# Nanobody substitutions at the CyaY interface

The target was the iron-sulfur cluster assembly protein CyaY from Alteromonadales.

Target sequence: MALDHSQYHQLADAVLDHITATIDDADLDLDYEQAGNVLELECADDSQIIINKQEAMNQIWVATKFGGFHFSYEEGEWKDDRSGVELYGFLAEAITKQGGEVIRF

Starting nanobody, numbered sequentially along the chain: QWQLVESGGGLVQAGGSLRLSCTASGFTRRPLQTAWYRQTAGNEREWVAFIDEDDRTAYAKSVKGRFTISRDNAKNTVYLQMNSLKPEDTAVYYCATAGLDSSGLLKQHWGQGTPVTVSS

Predicted complex (target, then binder):
Amino acid sequence: MALDHSQYHQLADAVLDHITATIDDADLDLDYEQAGNVLELECADDSQIIINKQEAMNQIWVATKFGGFHFSYEEGEWKDDRSGVELYGFLAEAITKQGGEVIRF
Amino acid sequence: QWQLVESGGGLVQAGGSLRLSCTASGFTRRPLQTAWYRQTAGNEREWVAFIDEDDRTAYAKSVKGRFTISRDNAKNTVYLQMNSLKPEDTAVYYCATAGLDSSGLLKQHWGQGTPVTVSS
Repeated sequence: MALDHSQYHQLADAVLDHITATIDDADLDLDYEQAGNVLELECADDSQIIINKQEAMNQIWVATKFGGFHFSYEEGEWKDDRSGVELYGFLAEAITKQGGEVIRF
Repeated sequence: QWQLVESGGGLVQAGGSLRLSCTASGFTRRPLQTAWYRQTAGNEREWVAFIDEDDRTAYAKSVKGRFTISRDNAKNTVYLQMNSLKPEDTAVYYCATAGLDSSGLLKQHWGQGTPVTVSS
């Protein structure tokens, strides 16, 4: 069953909140700024990871040095619609490969 | 260094068309993704359309079927073709493009905006 507007934002906002809370709790060289539906992570080398809420598709879109990924909510997890990779594991790996920091979400 | 230049805005009557352009220069690789947003006074920016490096597209419900996003990689330009324009489409339109800079770092840049006014 497709997510309605309220369900999508509840789930997607929880993801963005978890990401920022985890970064806030860690002593890492990793910053972020959030404006509306866009969360921009800034790595130590000044490269970015761009996380977008995409309600029109019920997805979270992530741009990394390695390309763009589109995560859908499936049975308690957010998975990329091409590769099936889980969002948090992917994001942690991207942060390490781009900025060298180790983080666990 | 990256530069984004938006163009194509202006005044148009309801039912008319405009084509917006977002041209990226100063980077060594093609952009990974571009999104268009719009903003009216006193409101947050509203997402309008998206295109990624594989030409996957998405549109806000309010514009789907009327707007088309497309890309010309040779010109590093993304277009937003806006047809069947309505007064409620009046806004400043911004593009945001994420891509690799000359050092190979992923960066997102925002344009300065191009105003669109749709009169009845």

All structures and changes in binding were predicted by a model, not measured.

Design 1. The binder received tyrosine in place of Arg56, serine in place of Leu106 and methionine in place of Gln108. On the target, Arg56 had paired with Asp81, Leu106 had covered Ala63, Thr64 and Lys65, and Gln108 had hydrogen-bonded to Glu40. The predicted effect was strongly negative relative to the starting baseline. No reliable binding position emerged, perhaps because a salt bridge and nonpolar packing were removed together.

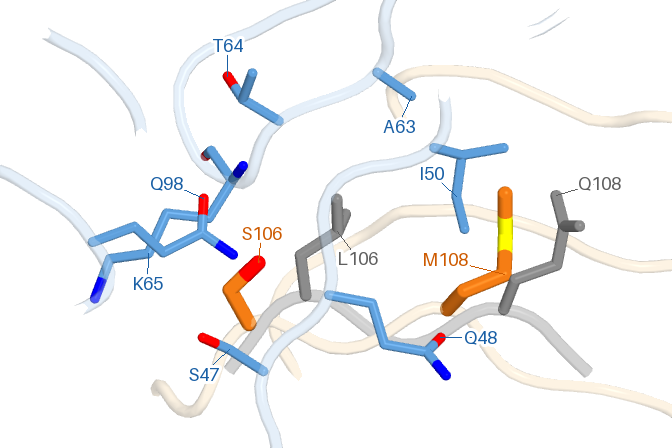
Binder Ser106 and Met108 near target Gln48, Ile50 and Lys65, with old side chains gray, new ones orange and target residues blue. These views use one predicted model apiece and draw its polar contacts as dashes; the text follows the consensus of the predictions, so the two can differ.

Design 2. Leucine went in place of Phe50, alanine in place of Leu100 and lysine in place of Leu106. Phe50 had rested on target Trp61, and both leucines on target Lys65. By the model, this design was far less likely to bind. Its placement was uncertain, possibly reflecting lost packing and a new positive charge near target Lys65.

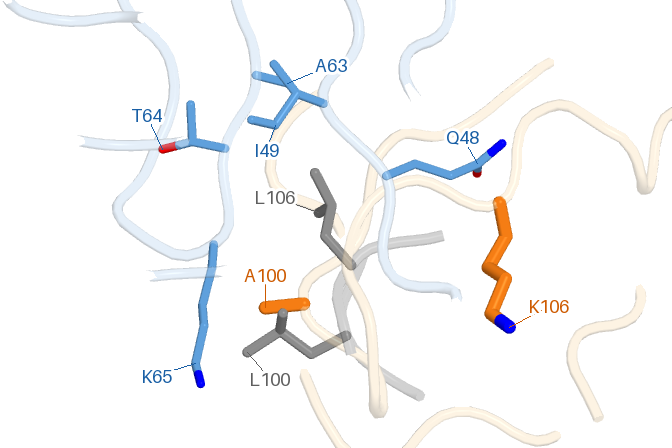
Binder Lys106 and Ala100, overlaid on the baseline pose, with target Ala63, Thr64 and Lys65.

Design 3. This design had isoleucine in place of Leu32 and arginine in place of both Gly104 and Lys107. Leu32 had grazed target Thr64 and Gly67, Gly104 had grazed Lys65, and Lys107 had lain against Asp46 and Ser47. The predicted effect was neutral, and the baseline stayed. Ile32 met target Gly67, while Arg107 formed a salt bridge with target Glu42 and a hydrogen bond to the Asp46 backbone, without net benefit.

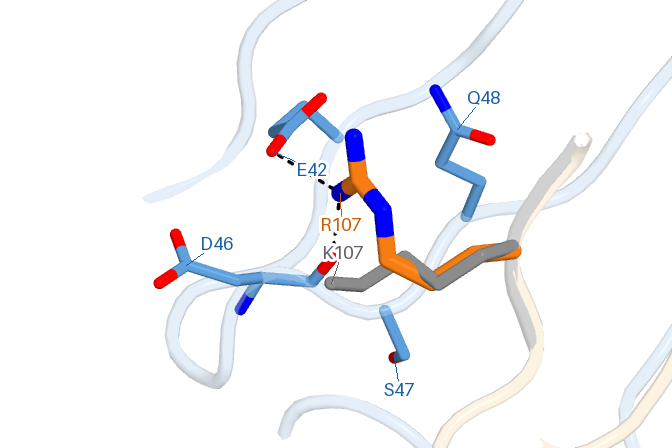
Arginine in place of binder Lys107, with target Glu42, Asp46 and Gln48.

Design 4. Isoleucine went in place of both Ala58 and Tyr59, and tyrosine in place of Leu100. Ala58 had touched target Met57 and Trp61, Tyr59 had skimmed Ala56, and Leu100 had touched Lys65. The predicted effect was negative. Tyr100 hydrogen-bonded to the target's Lys65 backbone and Ile58 reached target Ala56, but binder Gln33 lost Ala63 and Gln108 lost Glu40. The added bulk may have disturbed neighbouring contacts.

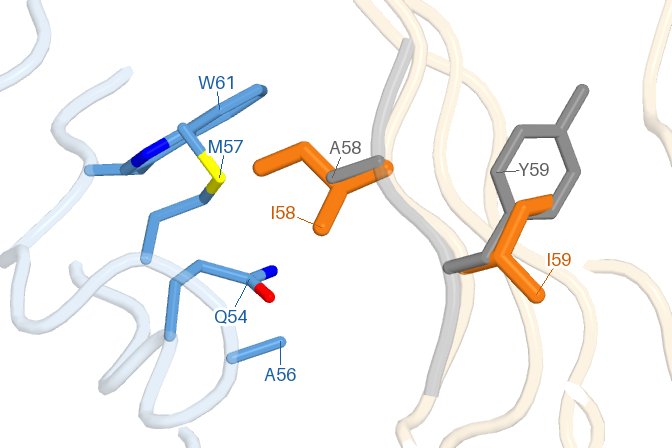
Binder Ile58 and Ile59, with target Ala56, Met57 and Trp61.

Design 5. The substitution was arginine in place of Tyr59, which had only brushed target Ala56. The model found binding about as likely as before. Arginine made the same marginal contact, suggesting that this position contributed little.

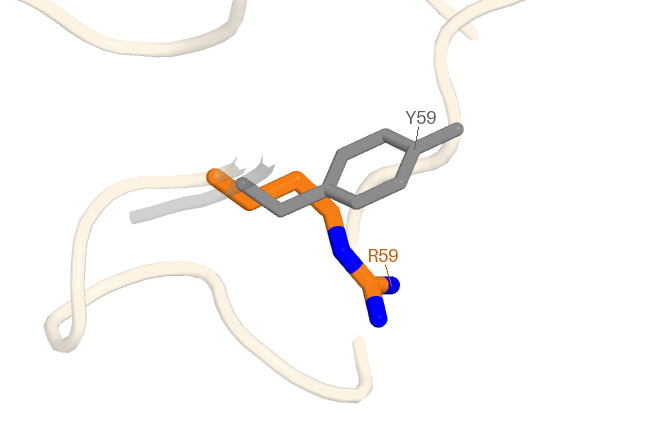
Arginine in place of binder Tyr59, with no target residue close enough to draw.

Design 6. CDR3 received alanine in place of Leu105, asparagine in place of Leu106 and lysine in place of Gln108. The old residues had contacted target Asp45 and Ser47, the Ala63 to Lys65 stretch, and Glu40 and Ile50, respectively. Binding became far less likely, by the model. No dependable complex formed, plausibly because two nonpolar side chains were lost at once.

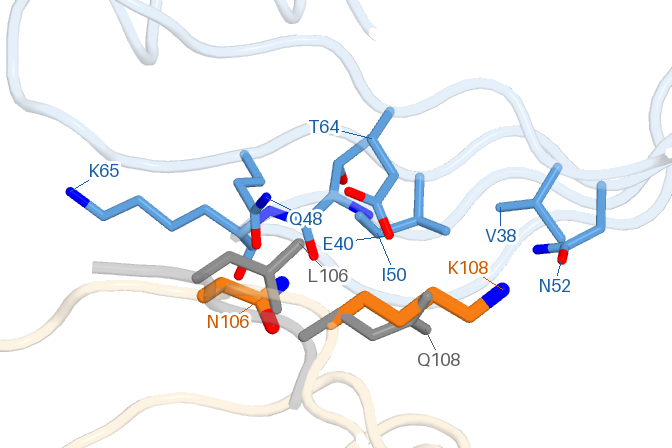
Binder Asn106 and Lys108, overlaid on the baseline pose, with target Glu40, Gln48 and Ile50.

Design 7. Lysine went in place of Arg56, leucine in place of Ala58 and asparagine in place of Lys107. Their target partners had been His70, Asp81 and Arg82; Met57 and Trp61; and Asp46 and Ser47, respectively. The predicted effect was strongly negative. The model could not settle on a position for the binder, leaving the cause unclear.

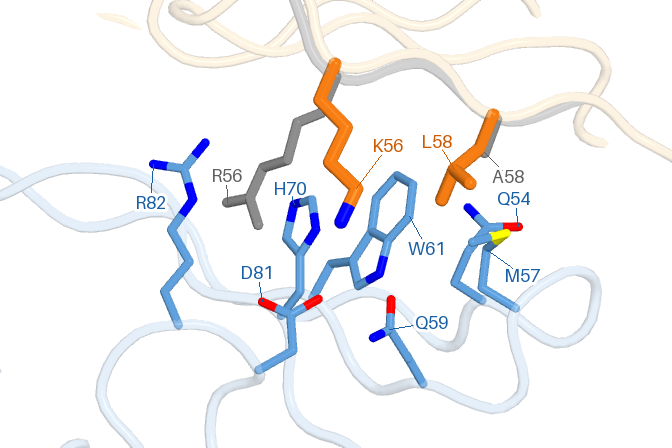
Binder Lys56 and Leu58, overlaid on the baseline pose, with target Trp61, His70 and Asp81.

Design 8. The binder took isoleucine in place of Leu32, phenylalanine in place of Leu106 and leucine in place of Gln108. Leu32 had grazed target Thr64 and Gly67, Leu106 had covered Ala63 to Lys65, and Gln108 had contacted Glu40, Gln48 and Ile50. The predicted effect was positive, and this became the baseline. Ile32 lay against target Ala63 and Gly67, Phe106 kept leucine's contacts, and Leu108 gave up the Glu40 hydrogen bond. Backbone hydrogen bonds from 106 and 108 to target Gln48 persisted. A better nonpolar fit around target Ile50 and Ala63 may explain the combined gain.

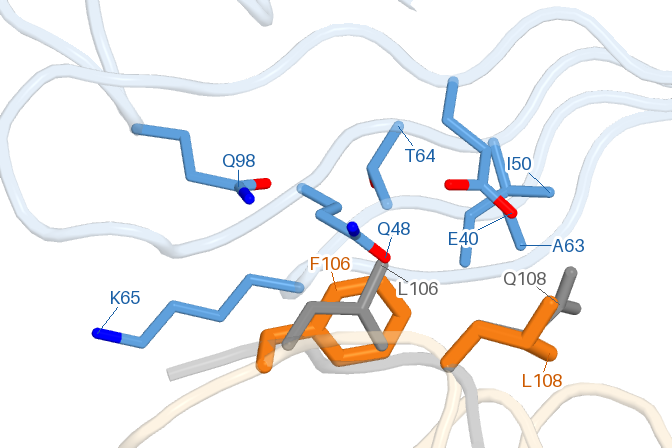
Binder Phe106 and Leu108, with target Gln48, Ile50, Ala63 and Lys65.

Design 9. Valine went in place of Phe106, which had spanned target Ala63, Thr64 and Lys65. This design was less likely to bind, by the model. Valine kept the backbone pairing with target Gln48 and touched Lys65, but missed Ala63 and Thr64. It was probably too short to fill the site.

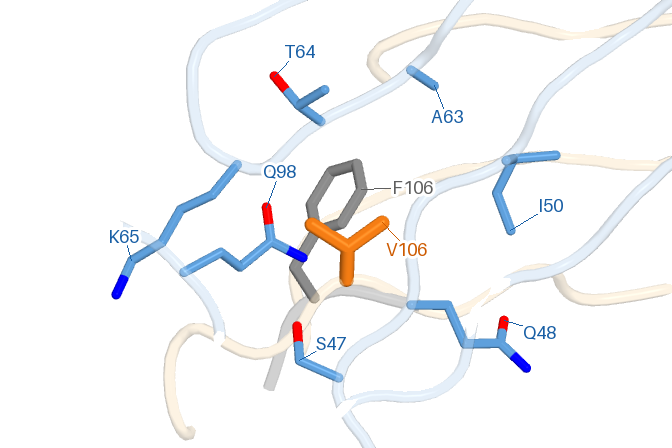
Valine in place of binder Phe106, with target Gln48, Ala63, Thr64 and Lys65.

Design 10. The substitution was arginine in place of Lys107, which in this baseline leaned on target Gln48. The predicted likelihood of binding hardly moved, and the baseline stayed. Arginine again reached target Glu42 and the Asp46 backbone. The cost of stripping water from these polar groups may have offset the new bonds.

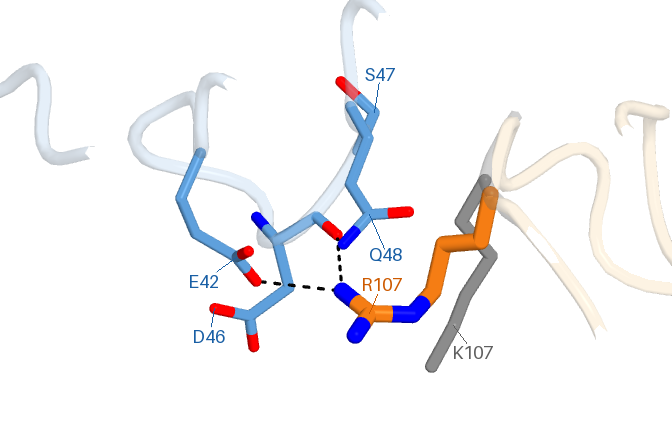
Arginine in place of binder Lys107, with target Glu42, Asp46 and Gln48.

Design 11. CDR1 received tyrosine in place of Arg29, which had no lasting target contact. The predicted effect was neutral. Tyrosine also found no partner, and packing changes elsewhere apparently balanced out.

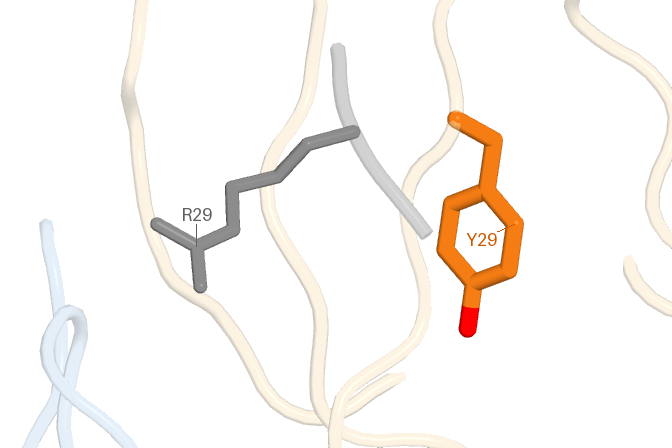
Tyrosine in place of binder Arg29, with the old binder overlaid on the new pose and no target residue nearby.

Design 12. Threonine went in place of Lys107, the neighbour of target Gln48. By the model, binding became less likely. Threonine only skimmed target Asp46 and Gln48, suggesting that this position needed a longer side chain, perhaps also a positive one.

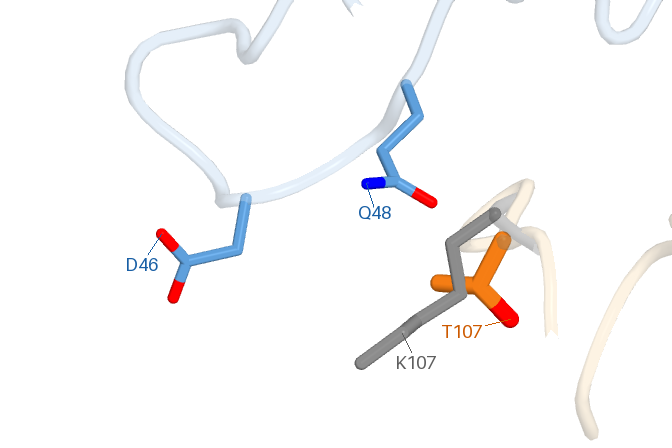
Threonine in place of binder Lys107, with target Asp46 and Gln48.

Design 13. This design had glycine in place of both Arg29 and Arg30, and arginine in place of Lys107. Only Lys107 had held a steady contact, with target Gln48. The model rated it more likely to bind, and it became the baseline. Arg107 bonded to target Glu42 and Asp46, while binder Pro31 took over from Ile32 against target Gly67. Since Arg107 alone had been neutral, the glycines probably contributed, perhaps by letting CDR1 settle differently.

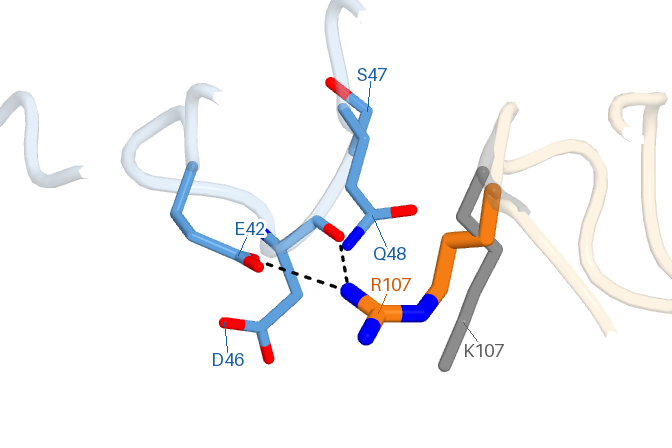
Arginine in place of binder Lys107, with target Glu42, Asp46 and Gln48.

Design 14. Tryptophan went in place of Ala98, and tyrosine in place of both Phe106 and Leu108. Ala98 had grazed target Ile50, Leu108 had rested on it, and Phe106 had covered Ala63 to Lys65. The predicted effect was strongly negative. Trp98 now contacted target Ile50, Ala63 and Thr64, while Tyr106 lost the latter two, suggesting that the large rings competed for one surface.

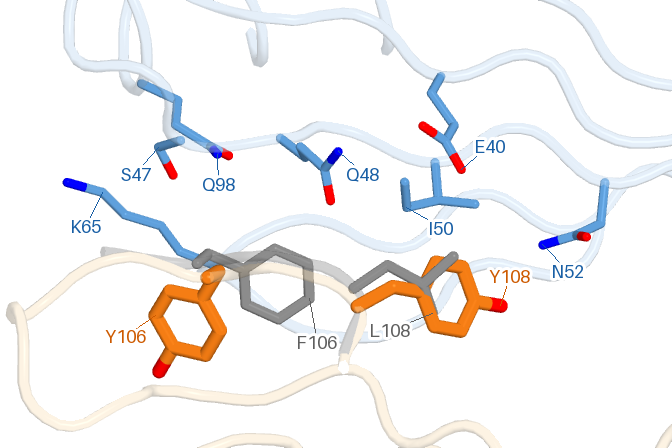
Binder Tyr106 and Tyr108, with target Gln48, Ile50 and Lys65.

Design 15. The binder took methionine in place of Gln33, isoleucine in place of Ala98 and glycine in place of Phe106. Gln33 and Phe106 had shared target Ala63, with Ala98 at the edge of Ile50. It was far less likely to bind, by the model. No convincing arrangement emerged, and losing the phenylalanine ring was a plausible but unisolated cause.

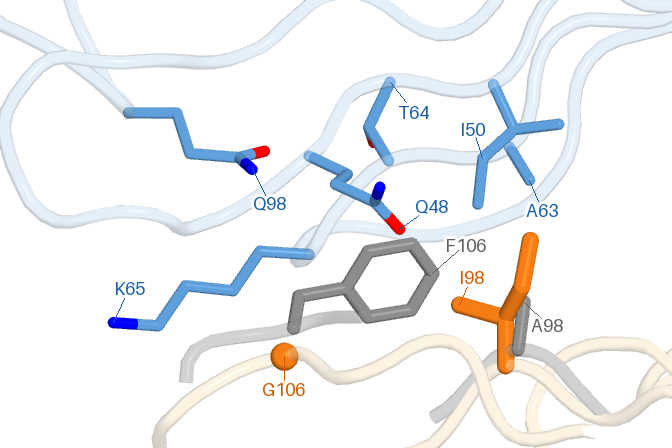
Binder Gly106 and Ile98, overlaid on the baseline pose, with target Ile50, Ala63 and Thr64.

Design 16. Methionine went in place of Pro31, tryptophan in place of Gln33 and tyrosine in place of Arg56. On the target, Pro31 had touched Lys65 to Gly67, Gln33 had touched Ala63, and Arg56 had bonded to Gly68, His70 and Asp81. The predicted effect was negative. The binder shifted, leaving Met31 without a steady partner, Trp33 on target Ile50 and Tyr56 on target Met57 and Trp61. This packing apparently could not replace the lost contacts.

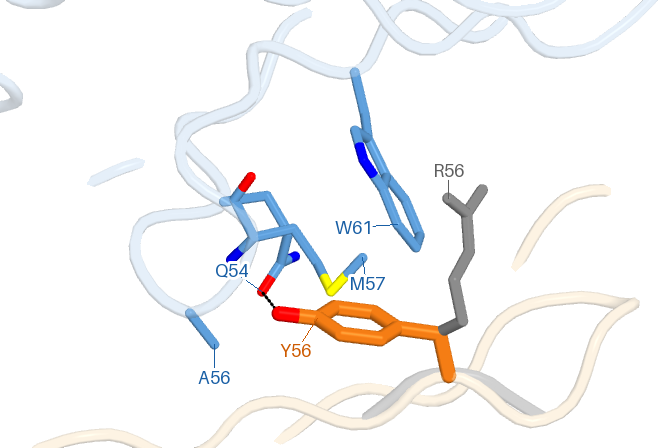
Tyrosine in place of binder Arg56, with the old binder overlaid on the new pose, near target Met57 and Trp61.

Design 17. The substitution was threonine in place of Leu100, which had lain against target Lys65. The predicted effect was positive, making this the baseline. Threonine scarcely reached Lys65, but the binder's Gly104 backbone gained a hydrogen bond to that lysine, and Phe50 met target His70. Threonine may have helped indirectly by letting CDR3 adjust.

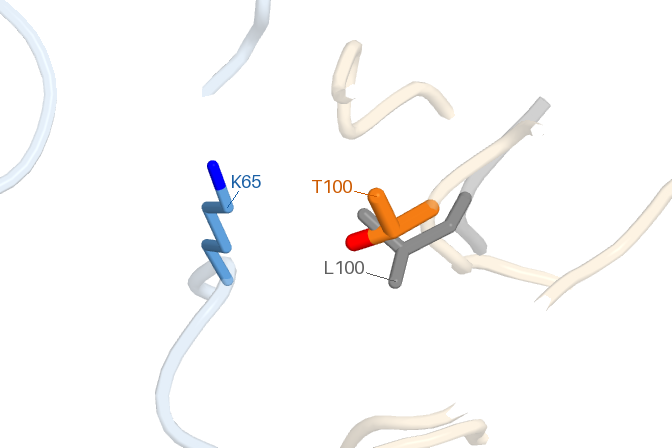
Threonine in place of binder Leu100, with target Lys65.

Design 18. Glycine went in place of Asp52, arginine in place of Ala98 and aspartate in place of Phe106. Asp52 had brushed target Arg82, while Ala98 had bordered the Ile50 and Ala63 surface that Phe106 covered. By the model, binding was far less likely. The binder could not be placed reliably, possibly because two charges were costly to bury against that nonpolar patch.

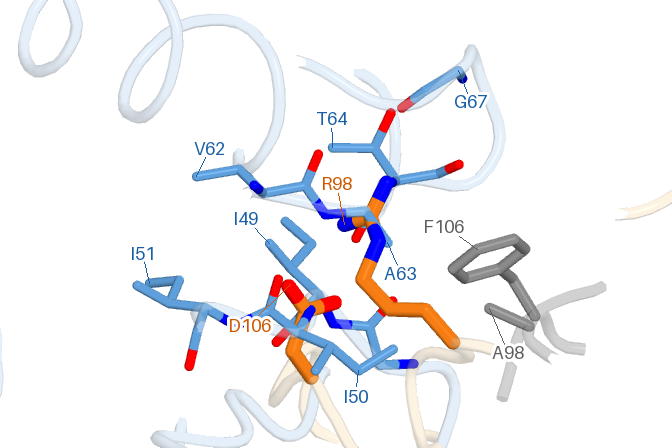
Binder Asp106 and Arg98, overlaid on the baseline pose, with target Ile50, Ala63 and Thor64.

Design 17 was the best overall, carrying Gly29, Gly30, Ile32, Thr100, Phe106, Arg107 and Leu108. The model rated it far more likely to bind than the start, with moderate confidence in its interface.

Final sequence: QWQLVESGGGLVQAGGSLRLSCTASGFTGGPIQTAWYRQTAGNEREWVAFIDEDDRTAYAKSVKGRFTISRDNAKNTVYLQMNSLKPEDTAVYYCATAGTDSSGLFRLHWGQGTPVTVSS

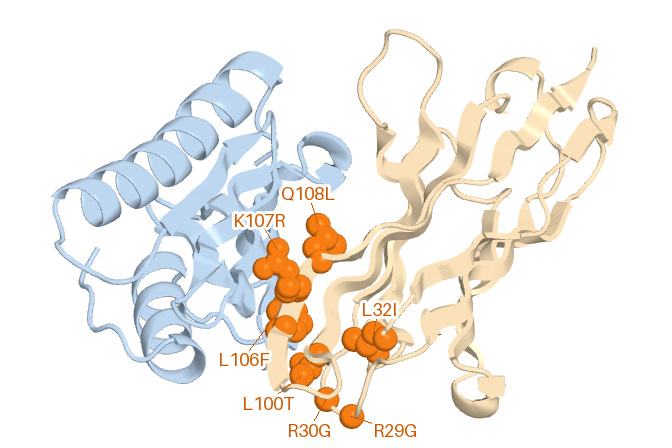
The final complex, with the target pale blue, the binder pale orange and side chains that differ from the start as orange spheres.

The predictions favored a CDR3 held to the target strand at Gln48 by backbone hydrogen bonds from binder positions 106 and 108. They favored a large nonpolar residue at 106, with phenylalanine covering target Ile50 and Ala63 to Lys65, and leucine beside it at 108. Position 107 suited a long, positive side chain near target Glu42 and Asp46. Threonine was preferred to leucine at 100, and glycines at 29 and 30 helped in combination with Arg107.

In CDR2, the favored designs kept Phe50 and Ala58 on target Trp61, and the best paired Arg56 with target Asp81 and Asp54 with target Arg82, although none of these was tested alone. The predictions argued against shortening 106 or 107. They also disfavored every combination that put glycine or a polar or charged residue at 106, enlarged Ala58 or Ala98, or removed Arg56.